# Antibody substitutions against a DUF2789 domain-containing protein

The target is a DUF2789 domain-containing protein from Pseudomonadota: MDTTPHSMETLFAQLGLPNDLPSIERFIATCGHLDNGLPLHEARFWTPAQAAFLRDAVTQDADWAETVDALNTRLHARPRTA

The starting Fv, with heavy (HC) and light (LC) chains each numbered sequentially: VH: EVQLVQSGAEVKKPGASVKVSCKASGYFPTNDLFYWVRQAPGQGLEWIGEIFVKYGTTNFNEKFKSRATLTVDTSTSTAYLELSSLRSEDTAVYYCARETYYIYWGQGTLVTVSS VL: DIQMTQSPSSLSASVGDRVTITCKASQNVKPVFAWFQQKPGKAPKGLIRSSDGLQSGVPSRFSGSGSGTDFTLTISSLQPEDFATYYCQQLVMLPLTFGQGTKVEIK

Predicted structure:
């Protein structure tokens, strides 16, 4: 049983990305331009494995759903200009 | 278009400090990240460090951490790099870069360190 | 640190040629990877963010592709103003790192 709460840090570790605070903030700063209506898992920068995990997390693992929704919100915060 | 304008060239002695400015056109967005890169003559690019305007937090390449200071002044839309204890190998063009979705570069500031 | 290795280190080409430059990262740098151009004595100029498209004002003859550790910059029909050095950069892990550059010269 995993007793560690799901968090942005553990989500990034699950995605195989650097998960310290500076790295997470850098990722969000560099990637947080998804166009309105584009699903999080359809962003072109994910590997197939990352995309599959994100797609399934909200439907198959309620423990991840809240954290993935938070990432989705942050990555849509500044859609591309024009 | 985003435009970054850097301060002019500097000539310094070993042991001195230099402070390079980087002024952004228009408003200084709080969600932007600014970073600094240098390029020694005939060489590639070397990342020095970054500052997140929103949080005021900084990250540095370990090579520079003890000698570099990054600050921002939101009232003037200006980012600063200060590098202390200069050595001849610090002679380079110093660039600021603004990272949004894209990366925008300043024109560069030549810093020459000679005895 | 993530090592970025470009191939080739230099190439000679004629106007109108299709040019391909590759960049290999020592570990996965998706989602964010960038290409930029630098002419002698000038600041770098951003070209492409990975698969998300061209920076504003960049001609459509430039394109990027790849994922994970292997990335390609393509210039579909080389123009006189494209003779420059091209760099890749990873933006995922600190310290930020750059490829060593690929110099594109007139044949």
């Amino acid at each position: 049983m995993d007793t560690t709460p799901h968090s942005m840090e553990t989500l990034f570790a699950q995605l195989g990305l650097p998960n310290d605070l500076p790295s997470i903030e850098r990722f969000i700063a560099t990637c947080g331009h998804l166009d309105n209506g584009l699903p999080l898992h359809e962003a072109r920068f994910w590997t197939p494995a990352q995309a599959a995990f994100l797609r399934d997390a909200v439907t198959q693992d309620a423990d991840w759903a809240e954290t993935v929704d938070a990432l989705n919100t942050r990555l849509h915060a500044r859609p591309r200009t024009a | 278009e985003v435009q970054l304008v850097q301060s002019g060239a500097e000539v310094k002695k070993p042991g001195a400090s230099v402070k390079v400015s980087c002024k952004a056109s228009g408003y200084f967005p709080t969600n932007d990240l600014f970073y600094w890169v240098r390029q020694a003559p005939g060489q590639g690019l070397e990342w020095i460090g970054e500052i997140f305007v929103k949080y005021g937090t900084t990250n540095f390449n370990e090579k520079f951490k003890s000698r570099a200071t990054l600050t921002v002044d939101t009232s003037t839309s200006t980012a600063y790099l200060e590098l202390s204890s200069l050595r001849s190998e610090d002679t380079a063009v110093y660039y600021c870069a603004r990272e949004t979705y894209y990366i925008y570069w300043g024109q560069g500031t030549l810093v020459t360190v000679s005895s | 640190d993530i090592q970025m290795t470009q191939s080739p280190s230099s190439l000679s080409a004629s106007v109108g040629d299709r040019v391909t430059i590759t960049c290999k990262a020592s570990q996965n740098v998706k989602p964010v990877f960038a290409w930029f151009q630098q002419k002698p004595g000038k600041a770098p100029k951003g070209l492409i963010r990975s698969s998300d498209g061209l920076q504003s004002g960049v001609p459509s003859r430039f394109s990027g592709s790849g994922s994970g550790t292997d990335f390609t910059l393509t210039i579909s029909s080389l123009q006189p103003e494209d003779f420059a050095t091209y760099y890749c950069q990873q933006l995922v892990m600190l310290p930020l790192t750059f490829g060593q550059g690929t110099k594109v010269e007139i044949k």

All structures and outcomes here are computed, not measured, and may not reflect real binding.

## Candidate 1

The HC Tyr101→Lys / LC Pro31→Asn variant is predicted to lose affinity. Both substitutions replace a ring with a more flexible polar side chain. Neither this variant nor the starting design docks convincingly, so no contacts explain the loss.

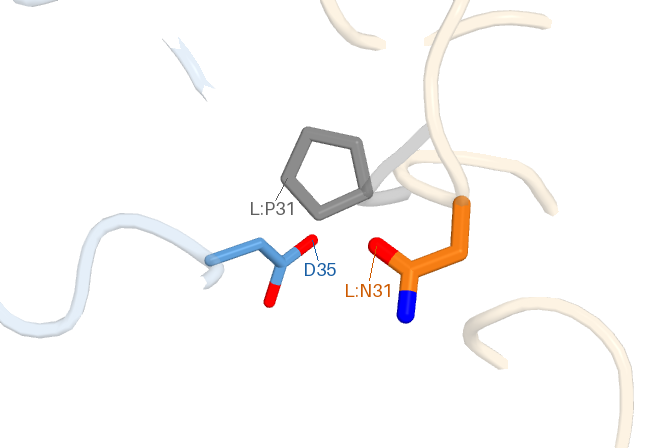
LC Pro31→Asn near target Asp35, with the old binder overlaid on the new pose: old side chain gray, new one orange, target blue. In every panel, a dashed line is a polar contact in that particular model; the discussion ignores those that don't recur across predictions.

## Candidate 2

Carrying HC Tyr101→Arg / LC Val92→Thr, the binder is expected to hold the target more weakly than the starting design does. The third loop of HC gains a positive charge and that of LC a hydroxyl, but the binding mode remains too uncertain to interpret.

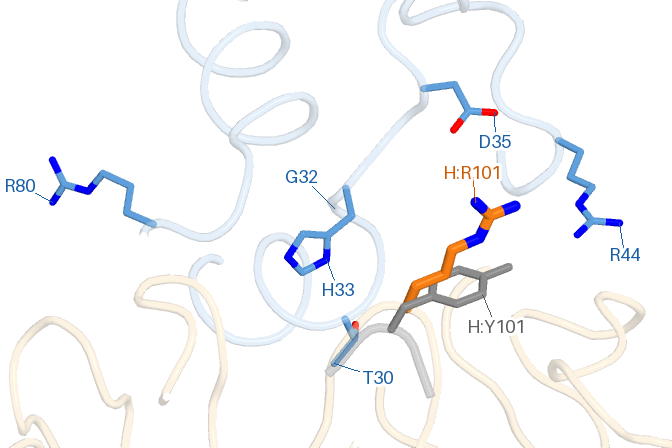
HC Tyr101→Arg with target Thr30, Gly32, His33, Asp35, Arg44 and Arg80.

## Candidate 3

Predicted affinity after LC Pro31→Ala / LC Leu94→Phe is reduced. Alanine frees the backbone of the first LC loop and phenylalanine adds bulk to the third, again without a reliable pose to explain the result. The starting design remains the best so far.

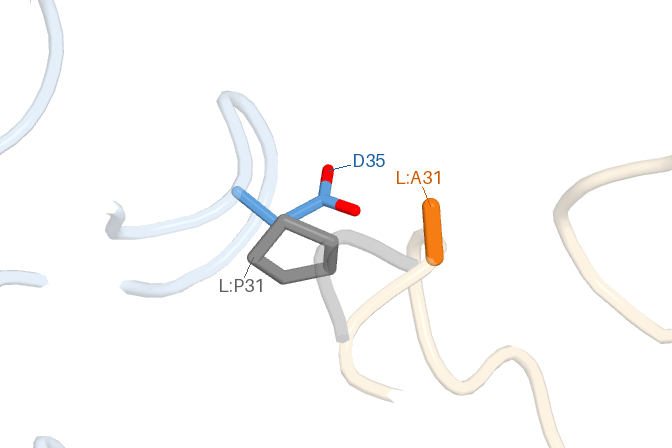
LC Pro31→Ala near target Asp35, with the old binder overlaid on the new pose.

## Candidate 4

The HC Thr100→Asn / LC Val32→Leu variant gains affinity in the model. A well-defined complex appears, in which HC Asn100 lies against target His33 and hydrogen-bonds to it, while LC Leu32 rests on target Phe27. Leucine reaches farther than valine and is a natural partner for an aromatic ring, although either substitution could be responsible. Both are carried forward.

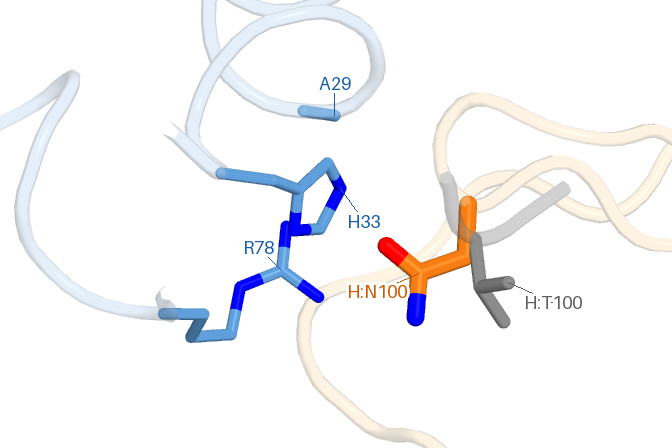
HC Thr100→Asn with target Ala29, His33 and Arg78.

## Candidate 5

With HC Phe28→Leu / HC Glu99→Leu, the predicted interaction is stronger than that of the best design so far. HC position 28 makes no stable target contact with either side chain. HC Glu99, in the third loop, had a salt bridge to target Arg26 and lay against Thr30; the leucine instead meets target Ala29, whose methyl group suits a nonpolar neighbor.

The pose shifts as well. HC Phe52 and Tyr55 reach target Pro22 and Leu21, respectively, and the backbone hydrogen bond from HC Tyr101 moves from target Thr30 to Ala29. HC Asn31 leaves target Arg78, and HC Asn100 loses its bond to target His33. The new hydrophobic packing plausibly outweighs these losses, and both substitutions stay.

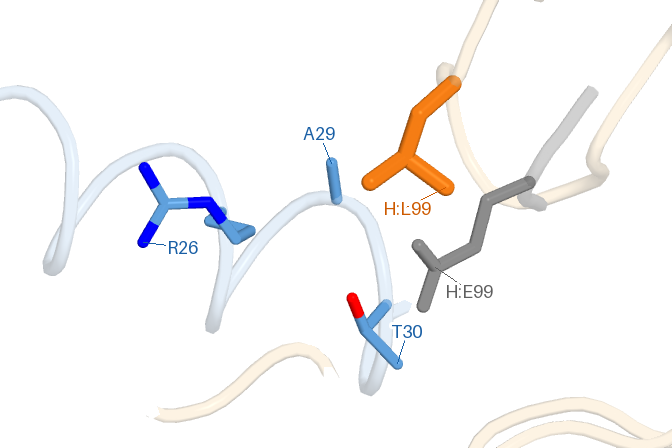
HC Glu99→Leu with target Arg26, Ala29 and Thr30.

## Candidate 6

Modelled affinity falls after HC Tyr27→Pro / LC Leu32→Phe. In the first loops of the two chains, HC Tyr27 had rested on target Arg80, and LC Leu32 on target Phe27 and Thr30. The variant no longer docks reliably. Proline may distort its loop, or phenylalanine may crowd the target helix; the pair cannot tell us which.

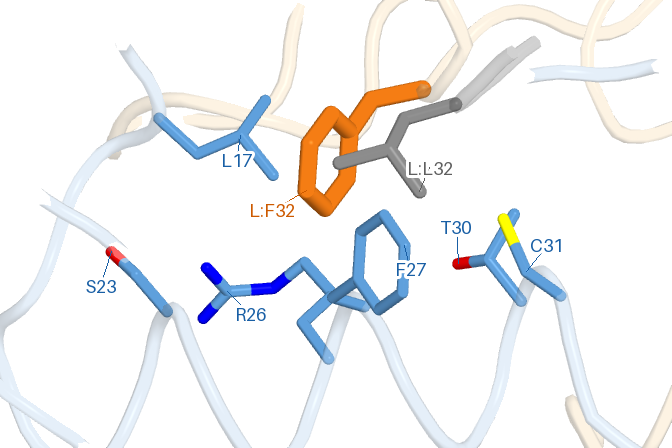
LC Leu32→Phe with target Leu17, Ser23, Arg26, Phe27, Thr30 and Cys31.

## Candidate 7

The HC Phe52→Ile variant is predicted to keep about the same affinity. In the second HC loop, isoleucine covers target Pro22 and Glu25 as phenylalanine did, suggesting that hydrophobic bulk suffices without a ring. With no clear gain, HC Phe52 stays.

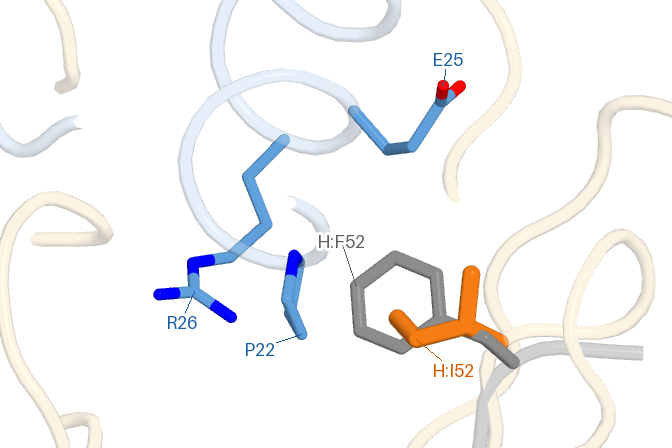
HC Phe52→Ile with target Pro22, Glu25 and Arg26.

## Candidate 8

Carrying HC Tyr55→Arg, the binder roughly matches the best design so far in computed affinity. Arginine preserves this second-loop contact with target Leu21, probably through its aliphatic stem, while HC Tyr101 slips off target Pro79. The added charge brings no evident benefit, and the tyrosine is retained.

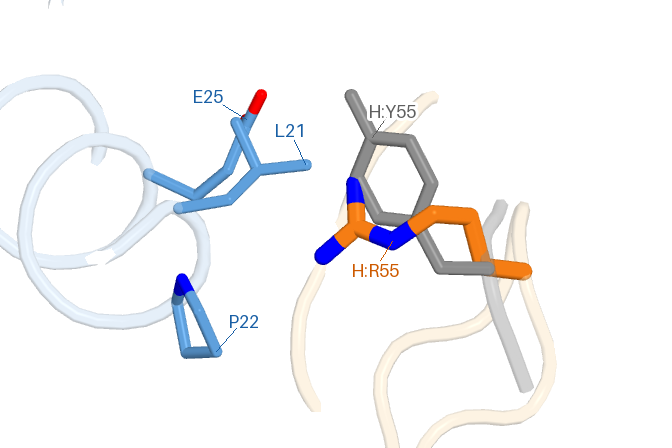
HC Tyr55→Arg with target Leu21, Pro22 and Glu25.

## Candidate 9

Expected affinity after LC Leu32→Glu / LC Leu96→Pro is lower. LC Leu32 had covered target Phe27 and Thr30, while LC Leu96 only grazed target Arg26. The pose now becomes uncertain. Burying a carboxylate against an aromatic ring is likely costly, but the proline could also disturb the third LC loop.

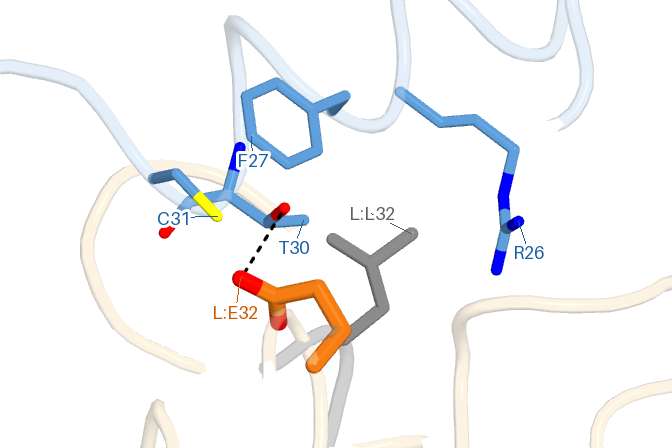
LC Leu32→Glu with target Arg26, Phe27, Thr30 and Cys31.

## Candidate 10

The HC Thr57→Arg / LC Leu91→Thr variant loses predicted affinity. HC Thr57 had no lasting target contact, and arginine only brushes target Leu21 and Pro22. LC position 91 trades its packing against target Arg26 for a backbone hydrogen bond to that residue. Nearby, LC Arg49 loses its bond to the backbone of target Thr30, and LC Ser50 leaves target Cys31. The new bond apparently does not cover these losses.

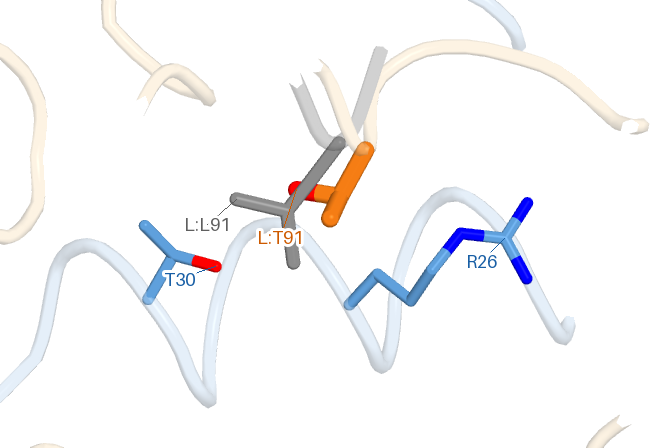
LC Leu91→Thr with target Arg26 and Thr30.

## Candidate 11

With HC Glu50→Trp / HC Tyr101→Ser, the modelled interaction is far weaker than that of the best design so far. HC Glu50 had formed a salt bridge with target Arg26. HC Tyr101 had bonded backbone to backbone with target Ala29, hydrogen-bonded to His33, and lain against Gly32, His33 and Pro79. No credible pose survives. Replacing arginine's charge partner with a bulky indole is a plausible cause, though it is not tested alone.

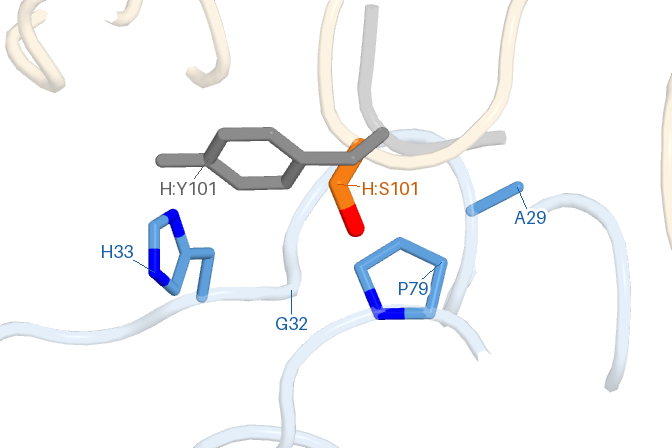
HC Tyr101→Ser with target Ala29, Gly32, His33 and Pro79.

## Candidate 12

Predicted affinity improves after LC Val92→Leu / LC Leu94→Thr. In the third LC loop, Val92 had only skimmed target Pro18 and Arg26; the longer leucine settles on the proline ring and makes a backbone hydrogen bond to the arginine. LC position 94 stays marginal to target Arg26, while LC Leu96 now presses against it. The contacts point toward LC Leu92, without isolating it, and both substitutions are kept.

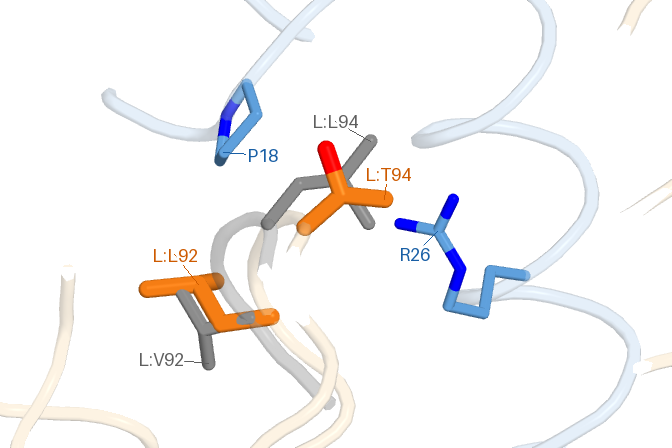
LC Val92→Leu / LC Leu94→Thr with target Pro18 and Arg26.

## Candidate 13

The LC Lys30→Asn / LC Leu91→Phe variant is expected to lose affinity. LC Asn30 hydrogen-bonds to the backbone of target Phe45, where the lysine made no persistent contact. LC Phe91 makes a backbone bond to target Arg26, replacing leucine's glancing contacts with Arg26 and Thr30, but LC Ser50 comes off target Thr30. Both replacements at LC position 91 accompany lost LC Ser50 packing, hinting that leucine helps seat the light chain.

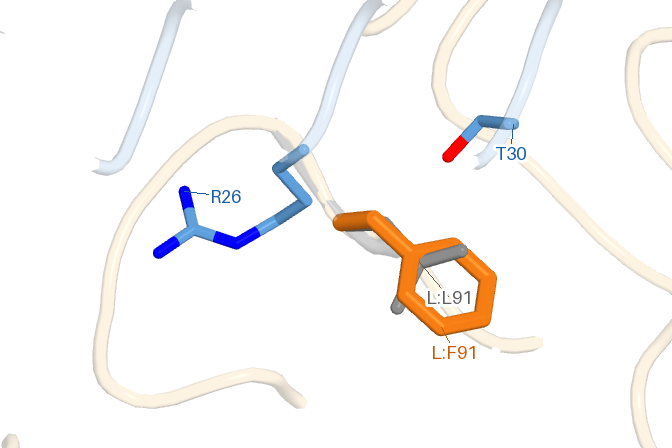
LC Leu91→Phe with target Arg26 and Thr30.

## Candidate 14

Carrying HC Tyr101→Gly / LC Lys30→Asn, the binder is predicted to engage the target more strongly than the best design so far. Glycine gives up tyrosine's contacts with target Gly32 and Pro79 but keeps the backbone bond to Ala29. HC Asn31 gains a hydrogen bond to target Arg74, and HC Tyr102 settles on target His33. LC Asn30, unlike the disengaged lysine, just reaches target Phe45, and LC Ser50 again leaves target Thr30.

Glycine may let neighboring residues fit better, an advantage not seen in the lysine, arginine or serine variants, though all had second substitutions. Both changes are carried forward.

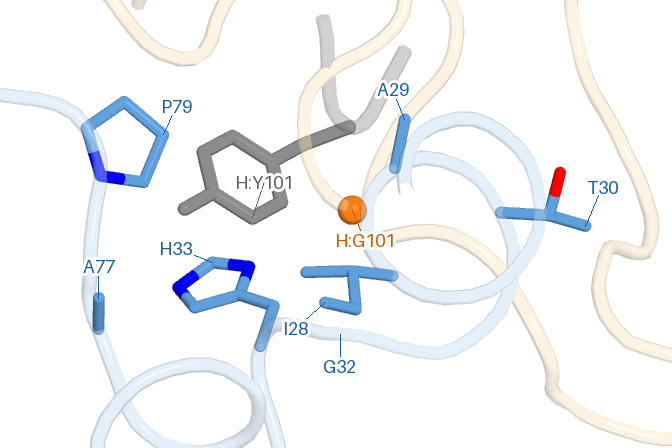
HC Tyr101→Gly with target Ile28, Ala29, Thr30, Gly32, His33, Ala77 and Pro79.

## Candidate 15

Computed affinity rises after HC Pro29→Phe. The proline, in the first HC loop, had no regular target contact, whereas phenylalanine spreads across Ala77, Arg78 and Pro79 in the target's tail. HC Asn31 adds packing on target Ile28 and a bond to the backbone of Arg74, and HC Leu33 meets target Ala29. HC Tyr55 loses a hydrogen bond to target Glu25, and LC Pro31 leaves target Cys31. The gain belongs to this single substitution, probably through the surface its ring buries, and it is retained.

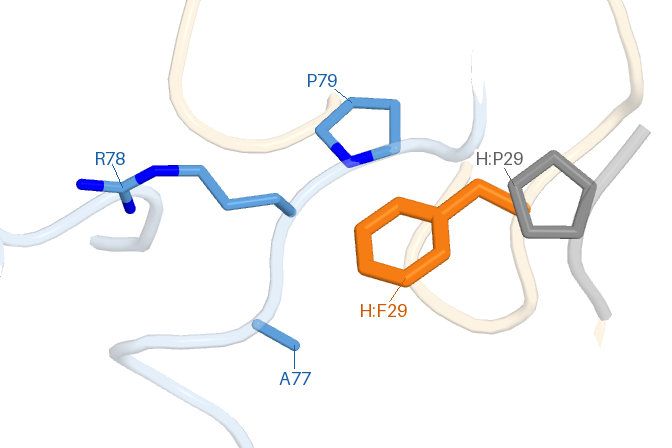
HC Pro29→Phe with target Ala77, Arg78 and Pro79.

## What the predictions favor

Candidate 15 is the best design overall, with a well-defined modelled interface and far better predicted binding than the start: VH: EVQLVQSGAEVKKPGASVKVSCKASGYLFTNDLFYWVRQAPGQGLEWIGEIFVKYGTTNFNEKFKSRATLTVDTSTSTAYLELSSLRSEDTAVYYCARLNGYIYWGQGTLVTVSS VL: DIQMTQSPSSLSASVGDRVTITCKASQNVNPLFAWFQQKPGKAPKGLIRSSDGLQSGVPSRFSGSGSGTDFTLTISSLQPEDFATYYCQQLLMTPLTFGQGTKVEIK

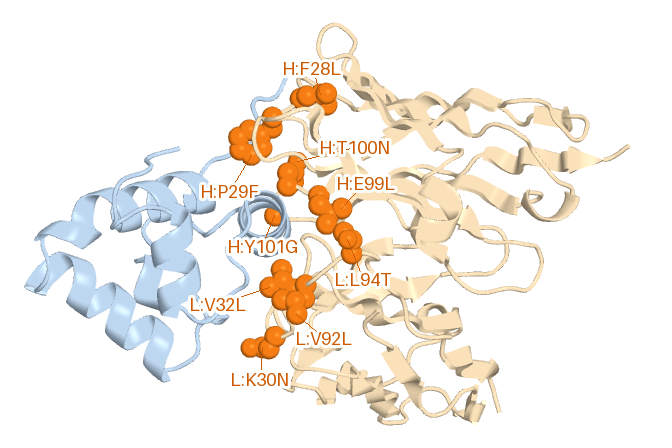
The whole final complex, target pale blue and binder pale orange, with side chains that differ from the start as orange spheres.

The predictions favor largely hydrophobic coverage of the target helix from Leu21 to Cys31. Leucines at HC 33 and 99 meet target Ala29, LC Leu32 covers target Phe27 and Thr30, and LC Leu92 reaches neighboring target Pro18. HC 52 accepts phenylalanine or isoleucine, and HC 55 tyrosine or arginine. Aromatics at HC 27 and 29 engage the target's tail, with the phenylalanine at 29 the only substitution shown to help on its own.

The polar anchors are acids, HC Glu50 and LC Asp52, opposite target Arg26 and Arg44, together with the amide of HC Asn31 at target Arg74. The backbone bond from HC 101 to target Ala29 needs no side chain, and glycine serves there beside HC Tyr102 on target His33.

The models argue against bulk in place of the acid at HC 50, a charge or ring at LC 32, replacing LC Leu91 with threonine or phenylalanine, and prolines at HC 27 or LC 96. Each of these cautions rests on paired substitutions and is therefore provisional.